# Mutating a minibinder against the putative N-acetyltransferase YsnE

Target, bacterial YsnE: MKILQDDLSSEATIALIRAHVMDLAGHSPEESCHALDLDALRAPGVTFWSVWESDTIAGCGALKALDDTHAEIKSMRTAATHLRRGVAAKLLDHIIVEARARGFKRLSLETGPHDIFAPARSLYARFGFETCPPFGSYQEDPYSVFMTRALDGPDYSAPSKSSCRQAS

Starting binder, 74 residues: MTEEERAARIGREMARRYRRAVRRGEDPFDAYPRLVLKLDLEETYAMNDALLAAARGEERELLEEIFEVYDRPP

The two are predicted to dock like this:
């Protein structure tokens, strides 16, 4: 497996991004669709990764800097040929590690409330993301769910739901 | 040993570790990613194949839910 920073020049990468954009367009009004196109993914402040098994693309994802401390995860997609290999989880872990290494203090994302997005919401929740108000230039939208997590501090030290009680 | 044979051996070992962790009371949705994130794509596929081959009834349904979360495109 190779996770590569990708310049969006290969046909395989372009096809995967186009399939991602087409799928999202089928589930939201155009004004509510926030998927980045190829030009937006090539813009300054956007880093795009692709995941490869030999010469076959397995998935992709992007990180868009919103400011010096806050970045947005975008364009996450697993290729239909590489299901049951943990591609999304592995790439999300990689992006979180990269974002922390770059000095970001917060990651956020936009997804949807429709049942087709329920697995994605669950994935992000398992990686410590929580539902949040709109961030950056986003506005409240019935077709959007926003999620966020902090990057500063220990990941394995997430607060317990039970109150911390001391004897006495 | 070929790369495929090595991945299959690793996958079966990780499947055994997953089942042991769940038997000991770990949440399957925590145990699965803890093991899978250490694996390559072929090793992960072999682990999942070994898990499904041994799973029945409710265990199989749970595994398919786990795969939907960790393995489905966002």
């Amino acid at each position: 497996m190779k996770i590569l920073q990708d310049d969006l020049s290969s046909e395989a990468t372009i096809a995967l991004i186009r399939a991602h954009v087409m799928d999202l367009a089928g589930h939201s009004p155009e004004e509510s669709c926030h998927a980045l196109d190829l030009d937006a993914l090539r813009a300054p402040g956007v880093t795009f990764w692709s995941v490869w098994e030999s010469d076959t693309i397995a998935g992709c994802g992007a990180l868009k800097a919103l400011d010096d401390t806050h970045a947005e995860i975008k364009s996450m997609r697993t290729a239909a040929t590489h299901l049951r290999r943990g591609v999304a989880a592995k790439l999300l872990d990689h992006i979180i590690v990269e974002a922390r290494a770059r000095g970001f203090k917060r990651l956020s994302l936009e997804t949807g409330p429709h049942d087709i997005f329920a697995p994605a919401r669950s994935l992000y929740a398992r990686f410590g993301f929580e539902t949040c108000p709109p961030f950056g230039s986003y506005q409240e939208d019935p077709y959007s769910v926003f999620m966020t997590r902090a990057l500063d501090g220990p990941d394995y030290s997430a607060p317990s739901k039970s109150s911390c009680r001391q004897a006495s | 040993m070929t790369e495929e044979e090595r991945a299959a051996r690793i996958g079966r070992e990780m499947a055994r570790r997953y089942r042991r962790a769940v038997r000991r009371g770990e949440d399957p949705f925590d145990a699965y990613p803890r093991l899978v994130l250490k694996l390559d794509l072929e090793e992960t596929y072999a682990m999942n194949d070994a898990l499904l081959a041994a799973a029945r009834g409710e265990e199989r349904e749970l595994l398919e839910e786990i795969f939907e979360v960790y393995d489905r495109p966002p």

The site centres on a target loop, R84 to G86, and the following helix, which carries A89 and K90. A neighbouring target helix presents P119, L123 and R126. The binder covers this arginine- and lysine-rich surface with helices 2, 3 and 4, and its C-terminal tail reaches target M76 to T78.

All structures and effects on binding described here are computed, not measured. Each step mutates the current lead, the best design up to that point, and is compared with it.

## 1. L41->V

Binder L41, in helix 3, nestles among target M1, E53, R85, V87 and K90. Applied to the starting binder, L41->V is predicted to be highly detrimental to binding, so leucine stays.

The variant cannot be placed reliably on the target. Valine is shorter and less comfortable in a helix, so it probably fails to fill the space that leucine occupies.

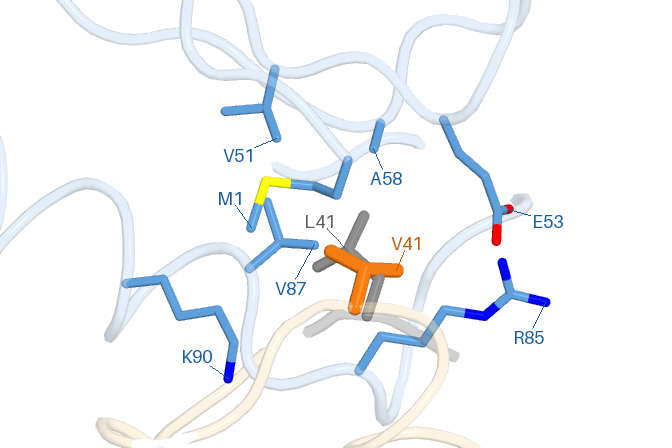
L41->V among target M1, V51, E53, A58, R85, V87 and K90, with the old side chain gray, the new one orange and target residues blue. Each close-up shows one of several predicted models, with close polar atoms joined by dashes; the text follows the consensus of the predictions, so the two can differ.

## 2. L39->D

Binder L39 lies in the loop before helix 3 and only grazes target K90. Against the current lead, the L39->D variant is predicted to bind far more weakly, and it is dropped.

No dependable bound structure emerges, and so slight a contact does not explain the loss. A charge here may disturb the binder's own packing.

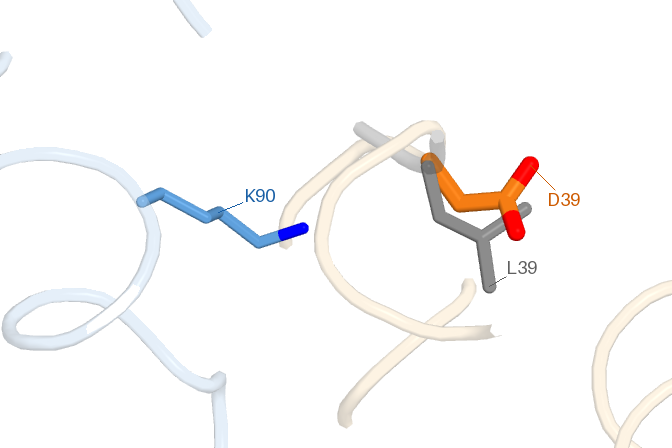
L39->D beside target K90.

## 3. V36->A

Binder V36, in helix 2, hydrogen-bonds to target K90 through its backbone. Under V36->A, the interaction is expected to be strongly disfavoured, and valine is retained.

The backbone bond survives, and hydrogen bonds appear from binder F29 and Y70 to target R126 and from binder D71 to target R84. However, binder T44 loses its packing against target R85, while binder Y45 and N48 lose contacts with target R84. The smaller side chain may let helix 3 shift away from that loop.

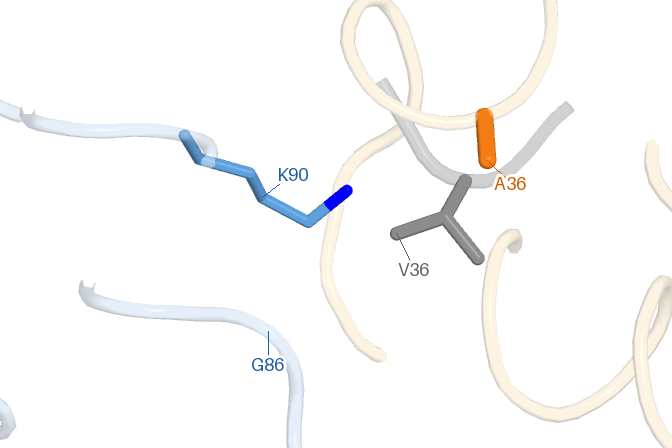
V36->A with target G86 and K90.

## 4. P74->Q

P74, the binder's last residue, rests against target M76 and A120. P74->Q is predicted to benefit binding, and the variant becomes the current lead.

Glutamine hydrogen-bonds to the backbone of target E110 and lies against T111 and F117. Its length and amide group probably let it reach partners that proline cannot.

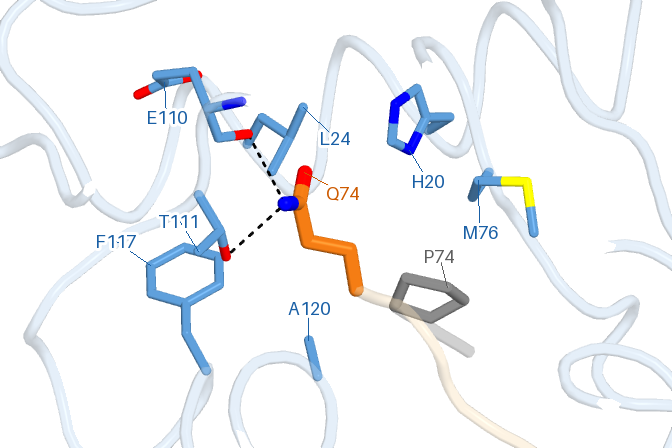
P74->Q amid target H20, M76, E110, T111, F117 and A120.

## 5. E68->Q

Binder E68, in helix 4, leans on target P119. The E68->Q variant and the current lead are predicted to bind about equally, so the lead stands.

Glutamine makes the same contact, which suggests that shape matters more than charge here.

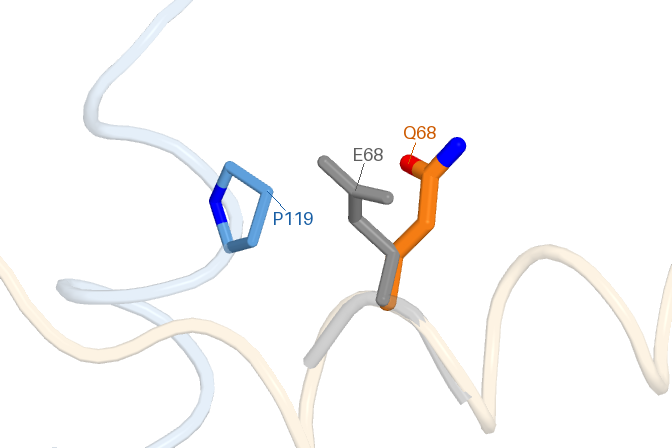
E68->Q next to target P119.

## 6. L52->Y and Y70->F

Binder L52, in helix 3, brushes target R84. Binder Y70, in helix 4, sits against target A89, L123 and R126 and shares a backbone hydrogen bond with A89. With L52->Y and Y70->F together, modelled binding is essentially unaffected, and neither is kept.

F70 preserves those contacts, and Y52 remains marginal. The hydroxyl of Y70 therefore looks dispensable, although neither mutation is tested alone.

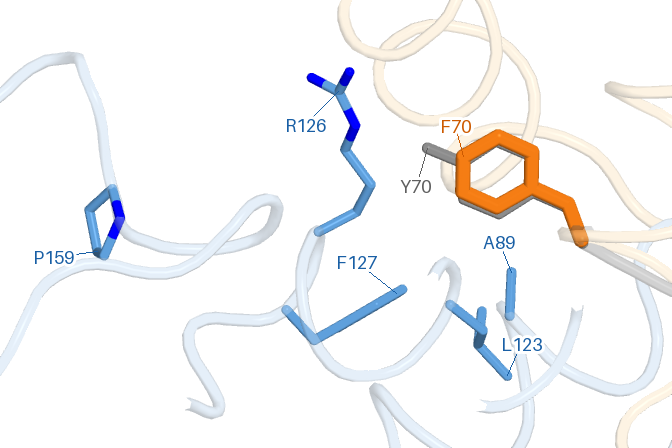
Y70->F with target A89, L123, R126, F127 and P159.

## 7. G25->D

Binder G25, in the loop after helix 1, makes no consistent contact with the target. G25->D is predicted to be neutral for binding and is not adopted.

Aspartate finds no lasting partner either, presumably because this loop lies outside the interface.

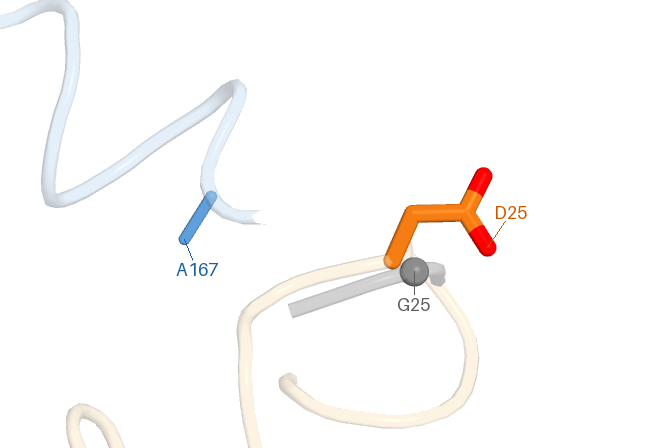
G25->D shown with target A167.

## 8. D71->L

Binder D71, in helix 4, hydrogen-bonds to the backbone of target R84, R85 and G86. It also touches target L83 and R84, and its own backbone bonds to target T78. Compared with the current lead, the D71->L variant is computed to bind much more weakly, so aspartate stays.

The variant has no reliable placement. The carboxylate probably anchors the target loop by accepting hydrogen bonds from backbone amides, which a leucine side chain cannot do.

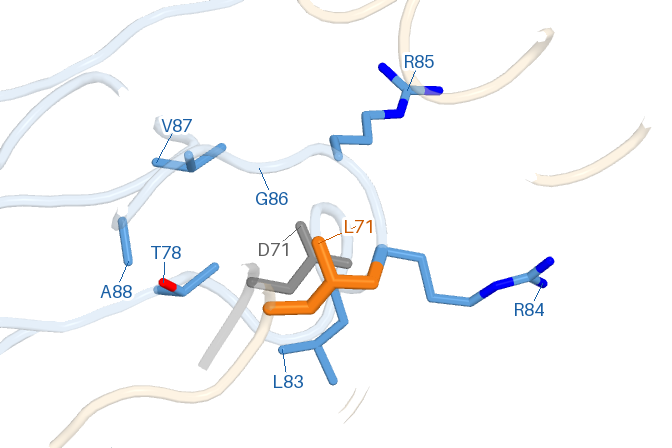
D71->L beside target T78 and L83 to A88.

## 9. F29->E

Binder F29, in helix 2, lies against target R126. Under F29->E, the interaction is expected to be disfavoured, and the current lead is unchanged.

Glutamate still touches target R126, adding a salt bridge and a backbone hydrogen bond, and binder D40 picks up target M1. These gains do not explain the decline. Perhaps the ring covers the arginine better, and another acid is redundant beside binder D27 and D30, which already pair with it.

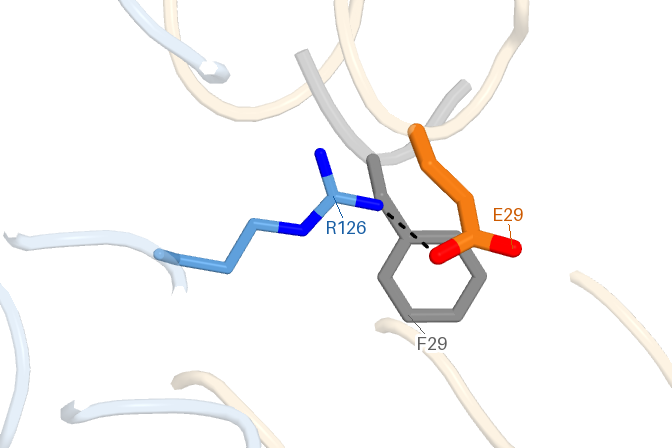
F29->E against target R126.

## 10. N48->S

Binder N48, in helix 3, hydrogen-bonds to the backbone of target R84. In this binder, N48->S is predicted to help binding, and it joins Q74 in the current lead.

Serine keeps the bond and also fits against target R84. Binder L52 now presses on the same arginine, and the backbone of binder E42 bonds to target E53. The shorter side chain plausibly lets helix 3 settle closer.

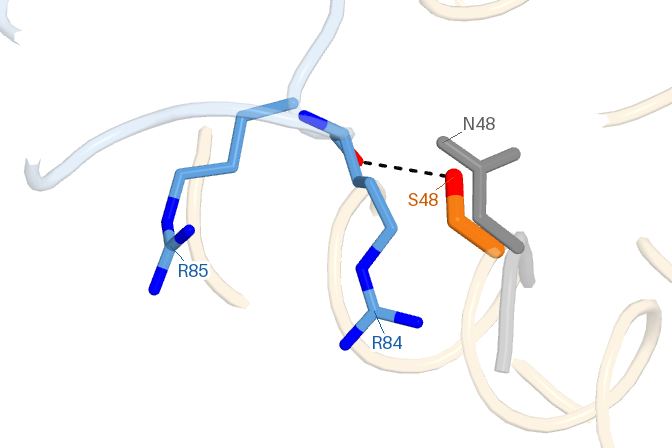
N48->S with target R84 and R85.

## 11. P73->T

Binder P73, in the tail, is tucked against target M76, R77 and A88. The P73->T variant is predicted to bind far more weakly than the current lead and is discarded.

Threonine touches target M76 and bonds to its backbone, but gives up R77 and A88. Farther away, binder D27 and D30 lose their salt bridges to target R126, and binder L41 leaves target E53. Proline's rigidity may help seat the whole binder.

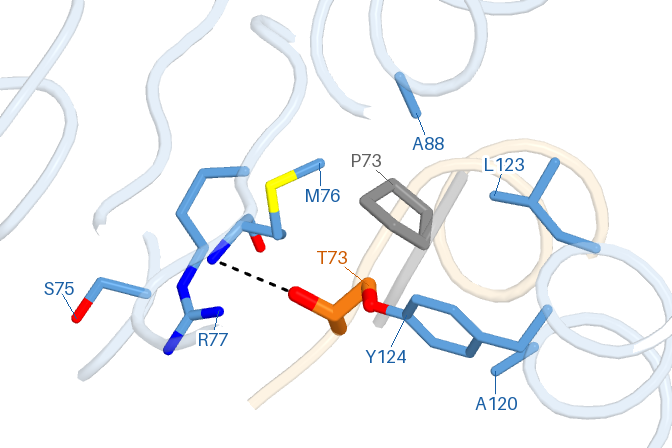
P73->T among target M76, R77, A88, A120 and Y124.

## 12. R72->K

Binder R72, also in the tail, contacts target L83. With R72->K, the computed interaction is largely unaffected, so arginine remains.

Lysine only skims target T78, L83, A88, P119 and A120, suggesting that the arginine's firmer contact contributes little.

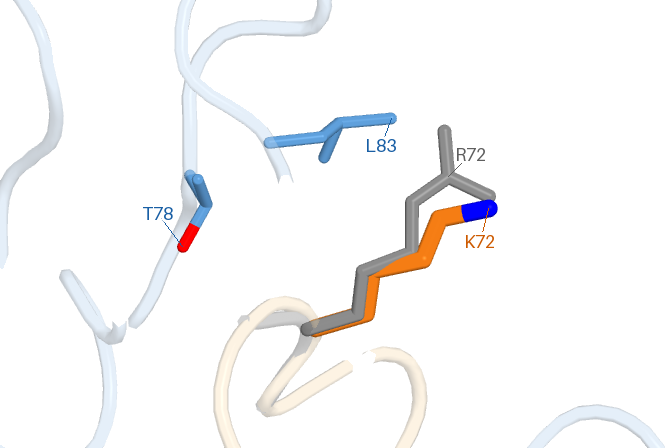
R72->K near target T78 and L83.

## 13. D71->L

In the current lead, which now carries S48, binder D71 still bonds to target T78 and the R84 to G86 backbone, and touches L83 and R84. Applied here, D71->L is again predicted to be severely detrimental and is rejected.

Once more, no trustworthy bound structure results. The closer fit of helix 3 apparently cannot replace the carboxylate's hydrogen bonds.

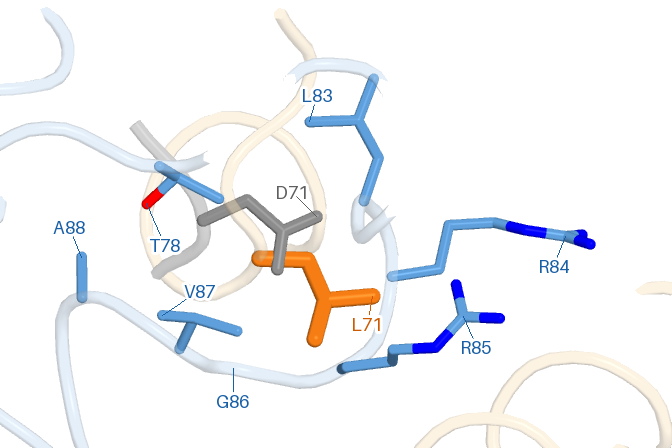
D71->L laid onto the earlier design's pose, with target T78 and L83 to A88.

## 14. Y45->L

Binder Y45, in helix 3, lies across target R84 and R85 and hydrogen-bonds to R84. The Y45->L variant is expected to bind about as well as the current lead, which keeps its tyrosine.

Leucine covers both arginines without the hydrogen bond, while binder D49 gains a salt bridge to target R84. Nonpolar bulk may be enough, or the bridge may compensate.

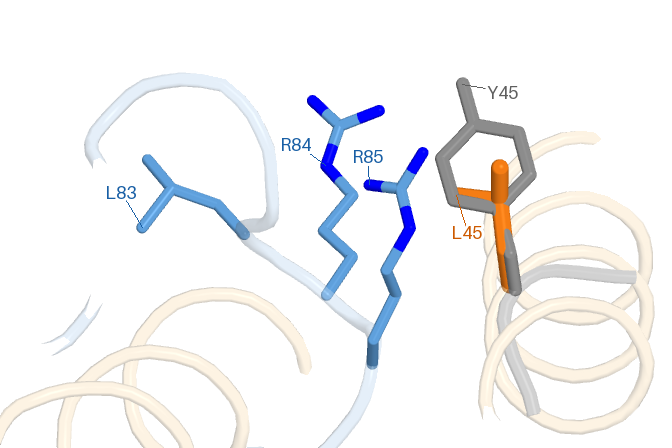
Y45->L alongside target L83, R84 and R85.

## 15. R24->Q

Binder R24, in helix 1, has no stable partner on the target. Under R24->Q, predicted binding is essentially unaffected, and the mutation is left out.

Glutamine has no such partner either, so this position probably plays little part in recognition.

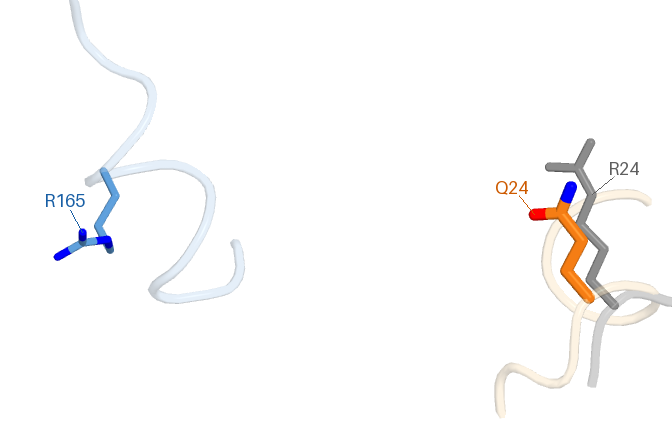
R24->Q shown with target R165.

## 16. E65->R and F67->I

Both positions are in binder helix 4, where E65 makes no persistent target contact and F67 rests on target R84. Together, E65->R and F67->I are predicted to be beneficial for binding, and both enter the current lead.

I67 still meets target R84, and R65 forms no lasting contact. Binder D40 now touches target M1 and bonds to its backbone, while binder R60 comes near target R84, a potentially repulsive pairing. A small adjustment in fit may underlie the gain, but neither mutation can be credited alone.

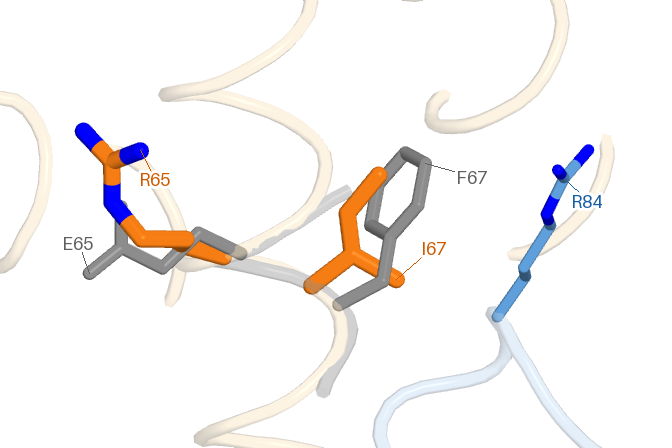
F67->I and E65->R with target R84.

## The final design

The best design overall carries N48->S, E65->R, F67->I and P74->Q: MTEEERAARIGREMARRYRRAVRRGEDPFDAYPRLVLKLDLEETYAMSDALLAAARGEERELLERIIEVYDRPQ

It is predicted to bind far better than the starting binder, and its interface is modelled with confidence. Binder Q74 now lies against target H20, so its partners in step 4 are not a fixed feature.

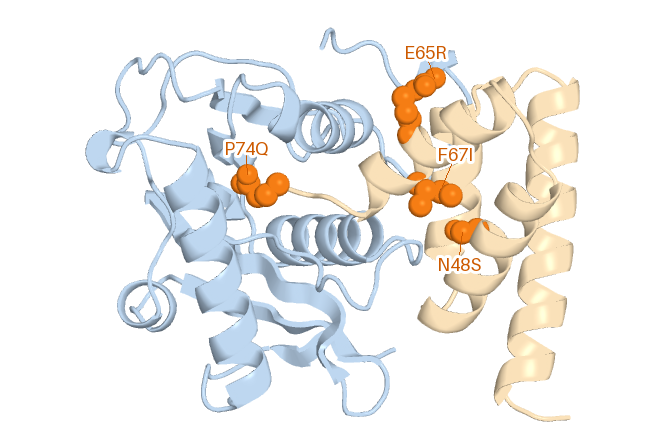
The final complex, with the target pale blue, the binder pale orange and side chains that differ from the start as orange spheres.

## What this target wants from a binder

The predictions favour a binder that grips the backbone of the target's R84 to G86 loop, using aspartate at binder position 71 and a small hydrogen-bonding serine at 48. They also favour leucine at 41 against target M1, E53, R85 and K90, and a tail ending in proline and glutamine. At target R126, the preferred arrangement is phenylalanine at binder position 29, flanked by the acids D27 and D30.

There appears to be more freedom at binder positions 45, 67 and 70, where the tolerated replacements all keep nonpolar bulk, and at 24, 25, 68 and 72. The changes to avoid in the binder are shrinking V36 or L41, putting an acid at 29 or 39, trading P73 for threonine and making position 71 hydrophobic. Although the site is rich in positive charge, the predictions favour close fit and backbone hydrogen bonds over simply adding acids.